# Designing a minibinder for a DUF1795 domain-containing protein

The target is a DUF1795 domain-containing protein from Enterobacterales.

Target sequence: MSELSSFTLLNEGQIILPDGYQDRTVNIFTSFAKDAPSFTVSRDSLEPNEALAAYIDRQLAQMQQHLKQWQQSERCPATLGENLSHGEIVHGSYQRNGRQVWQQQAVFNLQGAHILVFTMTATVMLTEADNVLFDSLLKRFRLHA

Starting binder sequence: MSEYVEEVEVPFDLKEPREFQFNDDITVEARPLGGGRALLRIRIKGASDRPPFLIPTVAVEILREFREEARRQ

Co-folded model of the target and the binder:
Amino acid sequence: MSELSSFTLLNEGQIILPDGYQDRTVNIFTSFAKDAPSFTVSRDSLEPNEALAAYIDRQLAQMQQHLKQWQQSERCPATLGENLSHGEIVHGSYQRNGRQVWQQQAVFNLQGAHILVFTMTATVMLTEADNVLFDSLLKRFRLHA
Amino acid sequence: MSEYVEEVEVPFDLKEPREFQFNDDITVEARPLGGGRALLRIRIKGASDRPPFLIPTVAVEILREFREEARRQ
């Protein structure tokens, strides 16, 4: 049985990582359409005995520490795939070079300590259509068969 | 002071290496990889934890800026 923790997906295929190696890949997907949001997928691991909520606390603290005028929404429940994982989603914004940047961050704990972080980022305020798009991306996530 | 370093590959045909400050805490070194891709080496001062919220945030912003610069040429 293939589990997410045992394999790394490449566009061309997959590999099995040796013990002690972590997939730190950040996937970035963009559109040529003006002002269209970008998407990323990043990977991490929980520390021993760390709850997902505490992990998210640490990550949001780093955003506030390192980004100018970081603002965030309340954290809300989120679901990945067809009930593959239950995590959290939060909206955020910050300022860089006189321009406002808006984000959604959706975070899930998968098998074991594995973390997936999905991010949508735009330089215009995110709309309801953007929220629907992001939710669709999350709901269509599938593990490898 | 501790710092965190991570490399991120971005889909941009970078013509030559670049180095710059993202802000007071964050520096970025970008280098071409060929095949229309570049590698960003992101350094964050004062970070001891792995920051998978912050790293993609920086990478996407840099990619956007590179693409805007390229369109102006």
């Amino acid at each position: 049985m293939s589990e997410l923790s045992s394999f790394t997906l490449l566009n061309e295929g997959q590999i099995i990582l040796p013990d002690g190696y972590q997939d730190r890949t950040v996937n970035i997907f963009t559109s040529f359409a003006k002002d269209a949001p970008s998407f990323t997928v990043s990977r991490d691991s929980l520390e021993p005995n760390e709850a997902l909520a505490a992990y998210i606390d640490r990550q949001l603290a780093q955003m506030q520490q390192h980004l100018k005028q970081w603002q965030q929404s309340e954290r809300c429940p989120a679901t990945l795939g067809e009930n593959l994982s239950h995590g959290e989603i939060v909206h955020g914004s910050y300022q860089r070079n006189g321009r406002q940047v808006w984000q959604q961050q959706a975070v899930f704990n998968l098998q074991g300590a594995h973390i997936l972080v999905f991010t949508m980022t735009a330089t215009v305020m995110l709309t309801e259509a953007d929220n629907v798009l992001f939710d669709s991306l999350l709901k269509r996530f599938r593990l490898h068969a | 002071m501790s710092e965190y370093v991570e490399e991120v590959e971005v889909p941009f045909d970078l013509k030559e290496p670049r180095e710059f400050q993202f802000n007071d805490d964050i520096t970025v070194e970008a280098r071409p990889l060929g095949g229309g891709r570049a590698l960003l080496r992101i350094r964050i001062k004062g970070a001891s934890d792995r920051p998978p919220f912050l790293i993609p945030t920086v990478a996407v912003e840099i990619l956007r800026e590179f693409r805007e610069e390229a369109r102006r040429q």

All structures here are predicted, and each effect comes from a computed assessment of the interface, not from measurement.

## Round 1: E65R and R67E

What happens when two charges on the binder's helix are reversed?

Result: The pair is predicted to impair binding, so the starting design remains the current lead. Binder E65 forms a salt bridge with target R96, whereas R65 brings a like charge to it. Binder R67 hydrogen-bonds to target T30 and packs against F32, while E67 only grazes T30. Either substitution could be responsible.

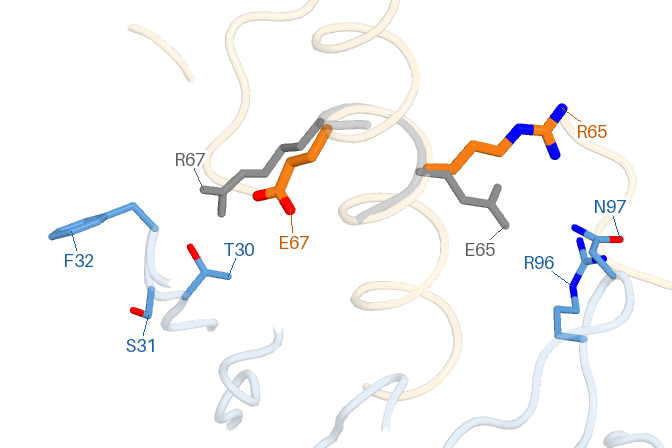
E65R and R67E are shown near target T30, F32 and R96, with old side chains gray, new ones orange and target residues blue. Each close-up shows one of several predicted models, with close polar atoms joined by dashes; only those that persist from model to model count as bonds in the text.

## Round 2: D49K and E65Q

How does the binder fare with a loop charge reversed and a helix charge removed?

Result: Predicted affinity is higher, and both substitutions enter the current lead. Binder Q65 keeps a hydrogen bond to target R96 in place of the salt bridge. At binder position 49, lysine removes a like-charge pairing with target E47, but trades a salt bridge with R58 for a new like-charge pairing. These contacts do not clearly explain the gain.

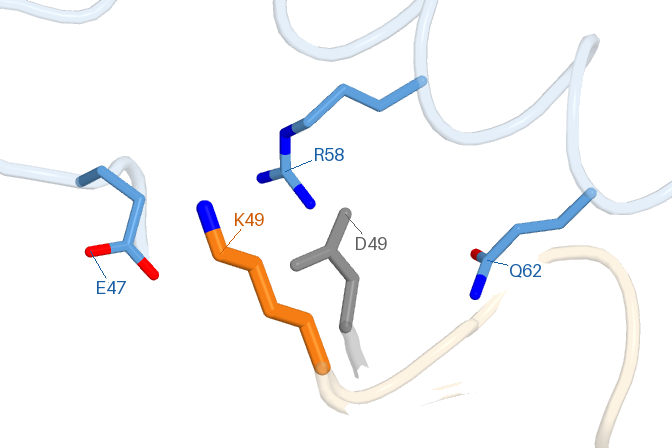
D49K is shown with target E47, R58 and Q62.

## Round 3: E9Y, F22D and R50K

What follows from two strand substitutions and a lysine in the loop?

Result: The predicted effect is strongly negative. Binder D22 gains a salt bridge with target R96 but loses the backbone hydrogen bond of F22, and binder E61 loses its own bridge to R96. Binder K50 still bonds to the backbone of target R43, but lacks arginine's contacts with R24. Binder position 9 only brushes target I28 either way, which points tentatively to the other two substitutions.

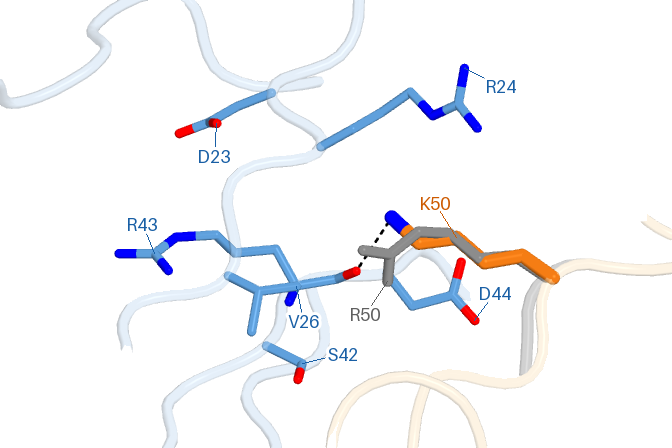
R50K is shown with target R24, R43 and D44.

## Round 4: E6D

Does it matter if an acidic side chain on the binder's first strand is shortened?

Result: Predicted affinity is essentially unchanged, and the current lead stands. Binder E6 lies at the fringe of target R24 and V26, and D6 stays marginally near R24. With the charge preserved, there seems little to lose.

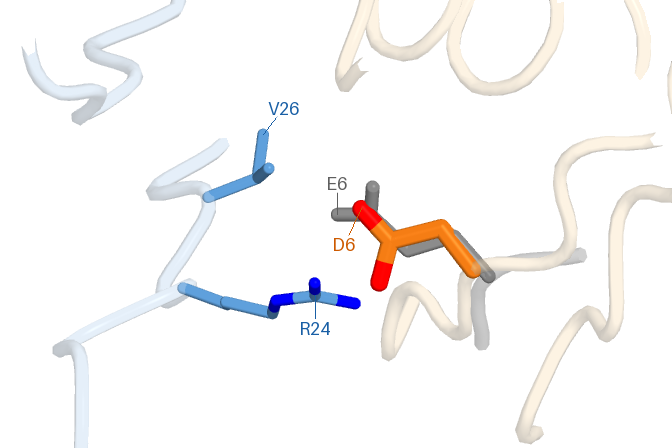
E6D is shown with target R24 and V26.

## Round 5: Y4L

Can leucine stand in for tyrosine on that same strand?

Result: The substitution is computed to be neutral and is not kept. Binder Y4 hydrogen-bonds to target R24, while L4 has no lasting contact. Binder E6 picks up a salt bridge with R24, which may compensate.

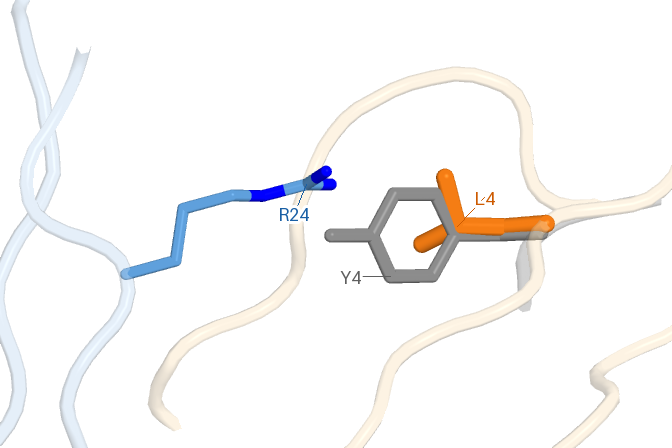
Y4L is shown with target R24.

## Round 6: P56A

What does replacing a proline within the binder's helix do?

Result: It is predicted to improve binding, and A56 joins the current lead. Proline packs against target V26 and T40, which alanine hardly reaches, so direct packing does not explain the gain. Alanine can donate the backbone hydrogen bond that proline cannot, and may let the helix settle better. Nearby, binder R50 gains a salt bridge with target D44.

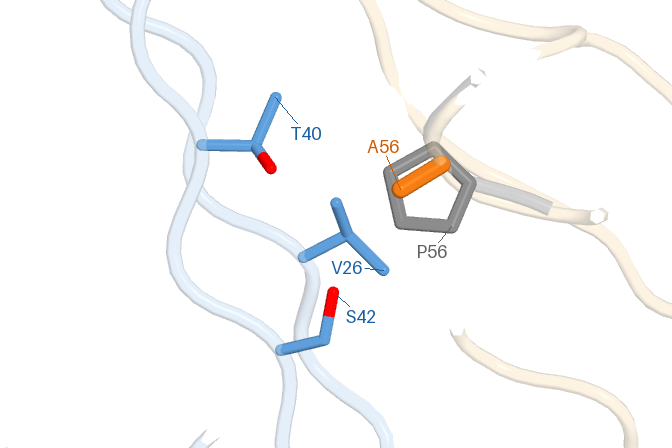
P56A is shown with target V26, T40 and S42.

## Round 7: A47S

What comes of adding a hydroxyl to the binder's loop?

Result: No real change in binding is predicted, so A47 stays. Serine turns a glancing contact with target Q62 into a hydrogen bond, while binder R50 loses its bond to the backbone of target R24. The two may cancel, or the new bond may be worth little more than one to water.

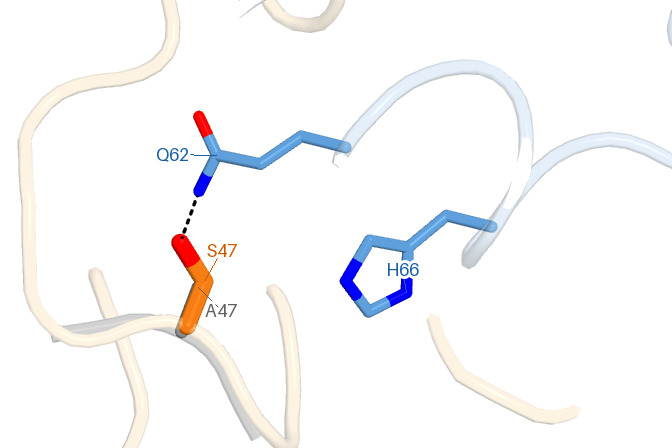
A47S is shown with target Q62 and H66.

## Round 8: A47S and E61M

How does that serine do alongside a methionine in the helix?

Result: The predicted effect is again neutral, and neither is adopted. Binder S47 bonds to target Q62 as before. Binder E61 packs against target R96 and forms a salt bridge with it, whereas M61 turns to V101 and T123. Nonpolar packing appears to make up for the lost charge pair.

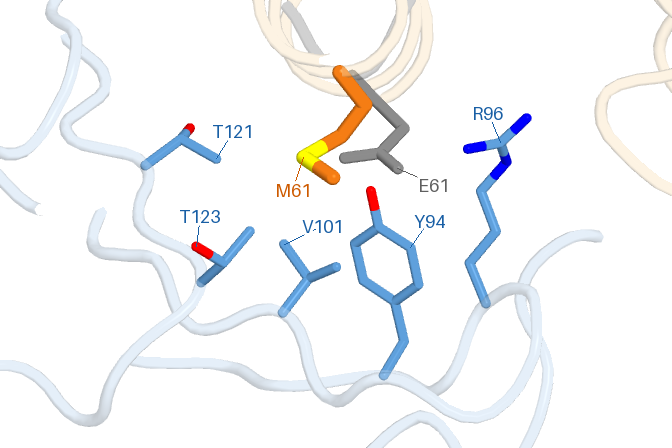
E61M is shown with target R96, V101 and T123.

## Round 9: V8T, E9R and G46Q

What if two strand residues change together with a loop glycine?

Result: The set is expected neither to help nor to hurt, and the current lead is retained. Binder T8 loosens valine's packing on target V26, and R9, like E9, only skims V26 and I28. Binder Q46 adds a backbone hydrogen bond with target Q65. Small gains and losses may balance.

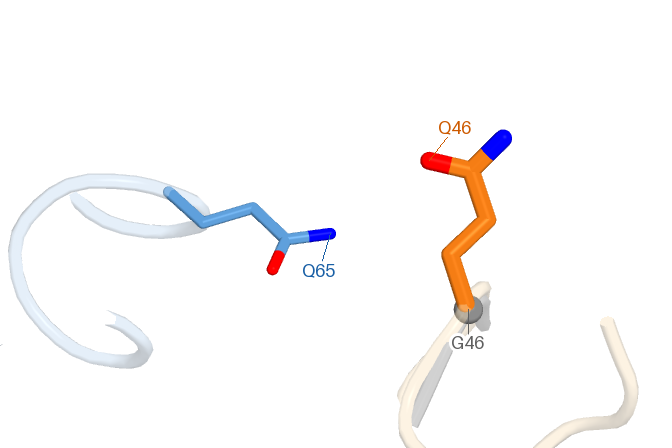
G46Q is shown with target Q65.

## Round 10: E61M

What does the methionine do alone?

Result: Predicted affinity stays about level, so E61 remains. Binder M61 again leaves target R96 for V101 and T123, and binder T57 gains a hydrogen bond to target Y94 while losing its packing on M63. This isolates the exchange: position 61 apparently accepts either a salt bridge or nonpolar packing.

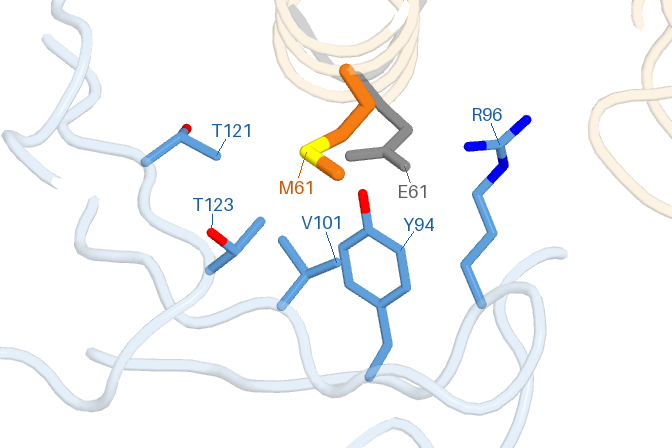
E61M is shown with target Y94, R96, V101 and T123.

## Round 11: I26L, P51W and A59L

How does the binder respond to a leucine in a strand, a tryptophan in the loop and a leucine in the helix?

Result: The combination is computed to be highly unfavorable, although each new side chain touches more of the target. Binder L26 packs on target H66, W51 extends proline's contact with Q62 to R58 and Q59, and L59 presses on V26 and I28.

Meanwhile, binder V8 and V10 lose their packing on target V26 and I28, and binder F22 loses its backbone bond to target R96. The added bulk may displace the binder's strands, though no single substitution can be blamed.

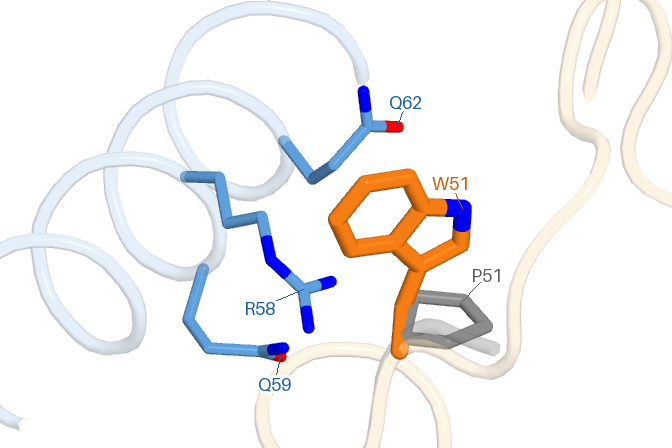
P51W is shown with target R58, Q59 and Q62.

## Round 12: F22V and T57L

What is the effect of a smaller strand residue combined with a larger helix residue?

Result: Predicted affinity is much lower. Binder V22 gives up both the packing and the backbone bond that F22 makes with target R96. Binder L57 still packs on target M63 and Y94 and reaches T121, but cannot reproduce threonine's hydrogen bond to Q103. That may leave a polar group without a partner, though the loss at position 22 could matter as much.

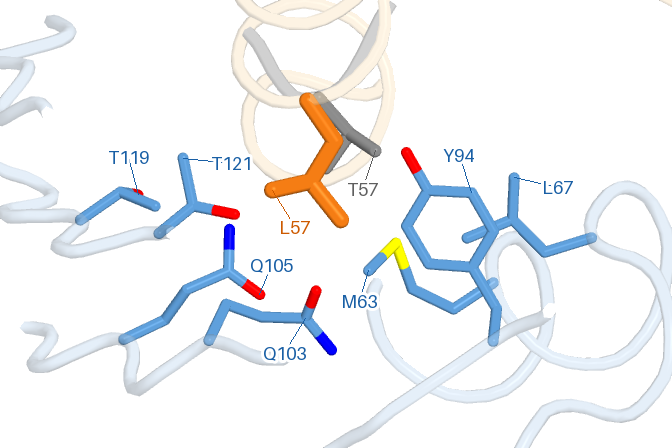
T57L is shown with target M63, Y94, Q103 and T121.

## Round 13: E6L

How does a nonpolar side chain fare at binder position 6?

Result: The substitution is expected to hurt binding. Leucine loses glutamate's faint contact with target R24, and binder R50 loses its salt bridge with target D44. Since aspartate is tolerated here, the position may favor a polar side chain, but such slight direct contact makes this uncertain.

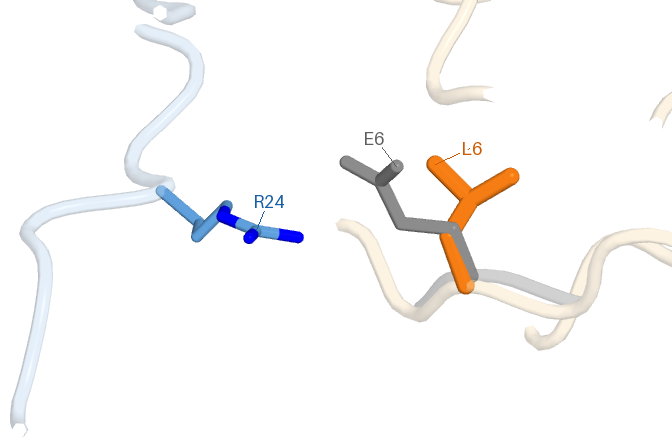
E6L is shown with target R24.

## Round 14: F22D, K45Q and K49E

What happens when three substitutions make the binder more negative?

Result: The predicted effect is negative, despite new salt bridges from binder D22 to target R96 and from binder E49 to target R58. Position 22 loses its packing and backbone bond with R96, binder E61 loses its bridge to it, and position 49 no longer packs on target E47 and R58. Binder position 45 remains marginal to target H66. Every design that replaces F22 has fared worse, but always with other substitutions present.

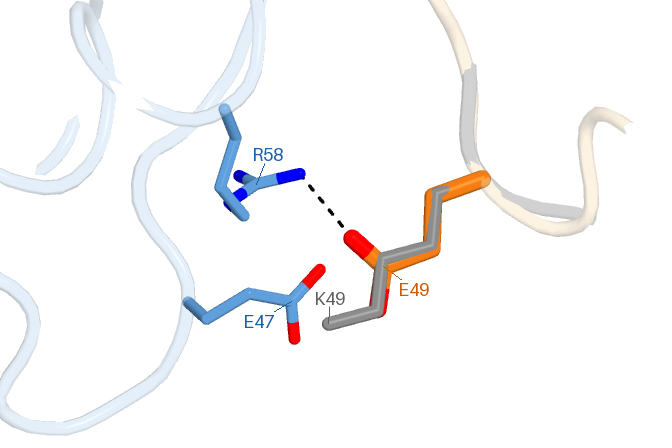
K49E is shown with target E47 and R58.

## Round 15: E6S and F53L

What do smaller side chains on the first strand and in the helix bring?

Result: The pair is computed to make little difference and is not carried forward. Binder L53 keeps phenylalanine's packing on target Q59, M63, Q105, V107 and V117, missing only L60, so leucine seems adequate for this largely nonpolar pocket. Binder S6 has no stable contact.

The bridge from binder R50 to target D44 and the backbone bond from binder F22 to target R96 both disappear. Neither loss alone is therefore likely to explain the earlier setbacks.

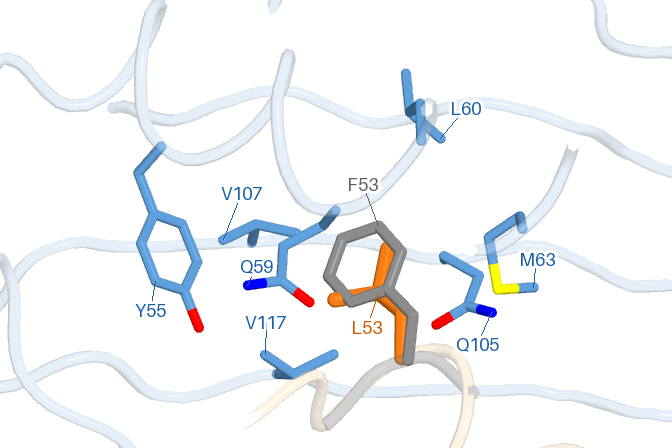
F53L is shown with target Q59, L60, M63, Q105, V107 and V117.

## Round 16: E6Q, P52V and F66L

What results from an amide on the first strand plus two helix substitutions?

Result: The set is computed to be favorable and becomes the current lead. Binder Q6, only a marginal contact as glutamate, packs on target R24 and hydrogen-bonds to its backbone. Binder V52 keeps proline's packing on target D44, adds V117 and makes a backbone hydrogen bond with Q59. Binder R50 also gains a salt bridge with target E47.

Neither F66 nor L66 of the binder makes steady contact. Positions 6 and 52 are thus the likelier contributors, though neither is isolated.

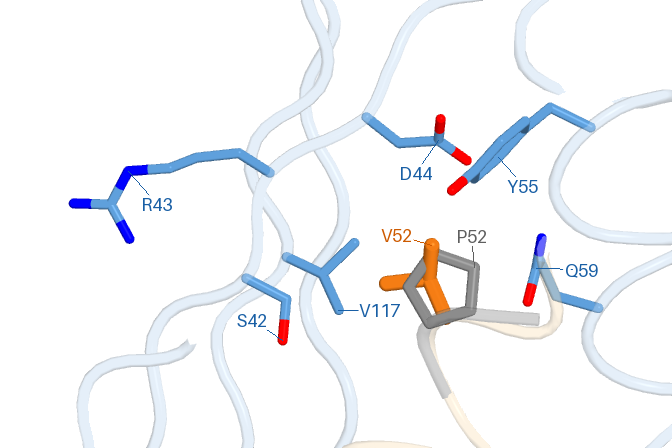
P52V is shown with target D44, Q59 and V117.

## What this target wants from a binder

The best design carries E6Q, D49K, P52V, P56A, E65Q and F66L. Its modelled interface is confident, and its predicted binding is far better than that of the starting design.

Final binder sequence: MSEYVQEVEVPFDLKEPREFQFNDDITVEARPLGGGRALLRIRIKGASKRPVFLIATVAVEILRQLREEARRQ

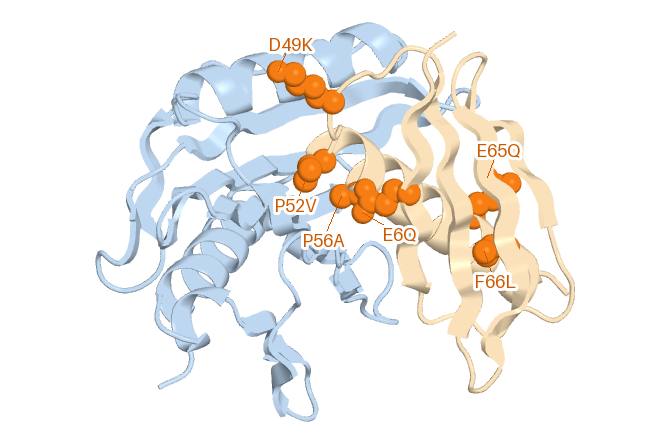
The final complex shows the target in pale blue, the binder in pale orange and side chains that differ from the start as orange spheres.

The predictions favor a helix with a nonpolar face: valine at binder position 52 against target V117, phenylalanine or leucine at 53 among M63, V107 and V117, and the unvaried L54 and V60 against M63 and I28 respectively. Alanine is preferred to proline at 56, the only gain traced to a single substitution. Threonine at 57 supplies a polar partner for target Q103.

Around this core, the favored design holds target R96 with binder F22, E61 and Q65, although methionine also serves at 61. Binder R50 pairs with target D44 and E47, with lysine beside it at 49, and a polar residue at binder position 6 suits the edge near target R24.

The predictions argue against leucine at 6. Less certainly, because the substitutions came in groups, they disfavor replacing F22, R50 or T57, reversing the charges at 65 and 67, and adding bulk at 51 and 59. Extra salt bridges or packing do not by themselves raise predicted affinity, particularly when established contacts are lost in exchange.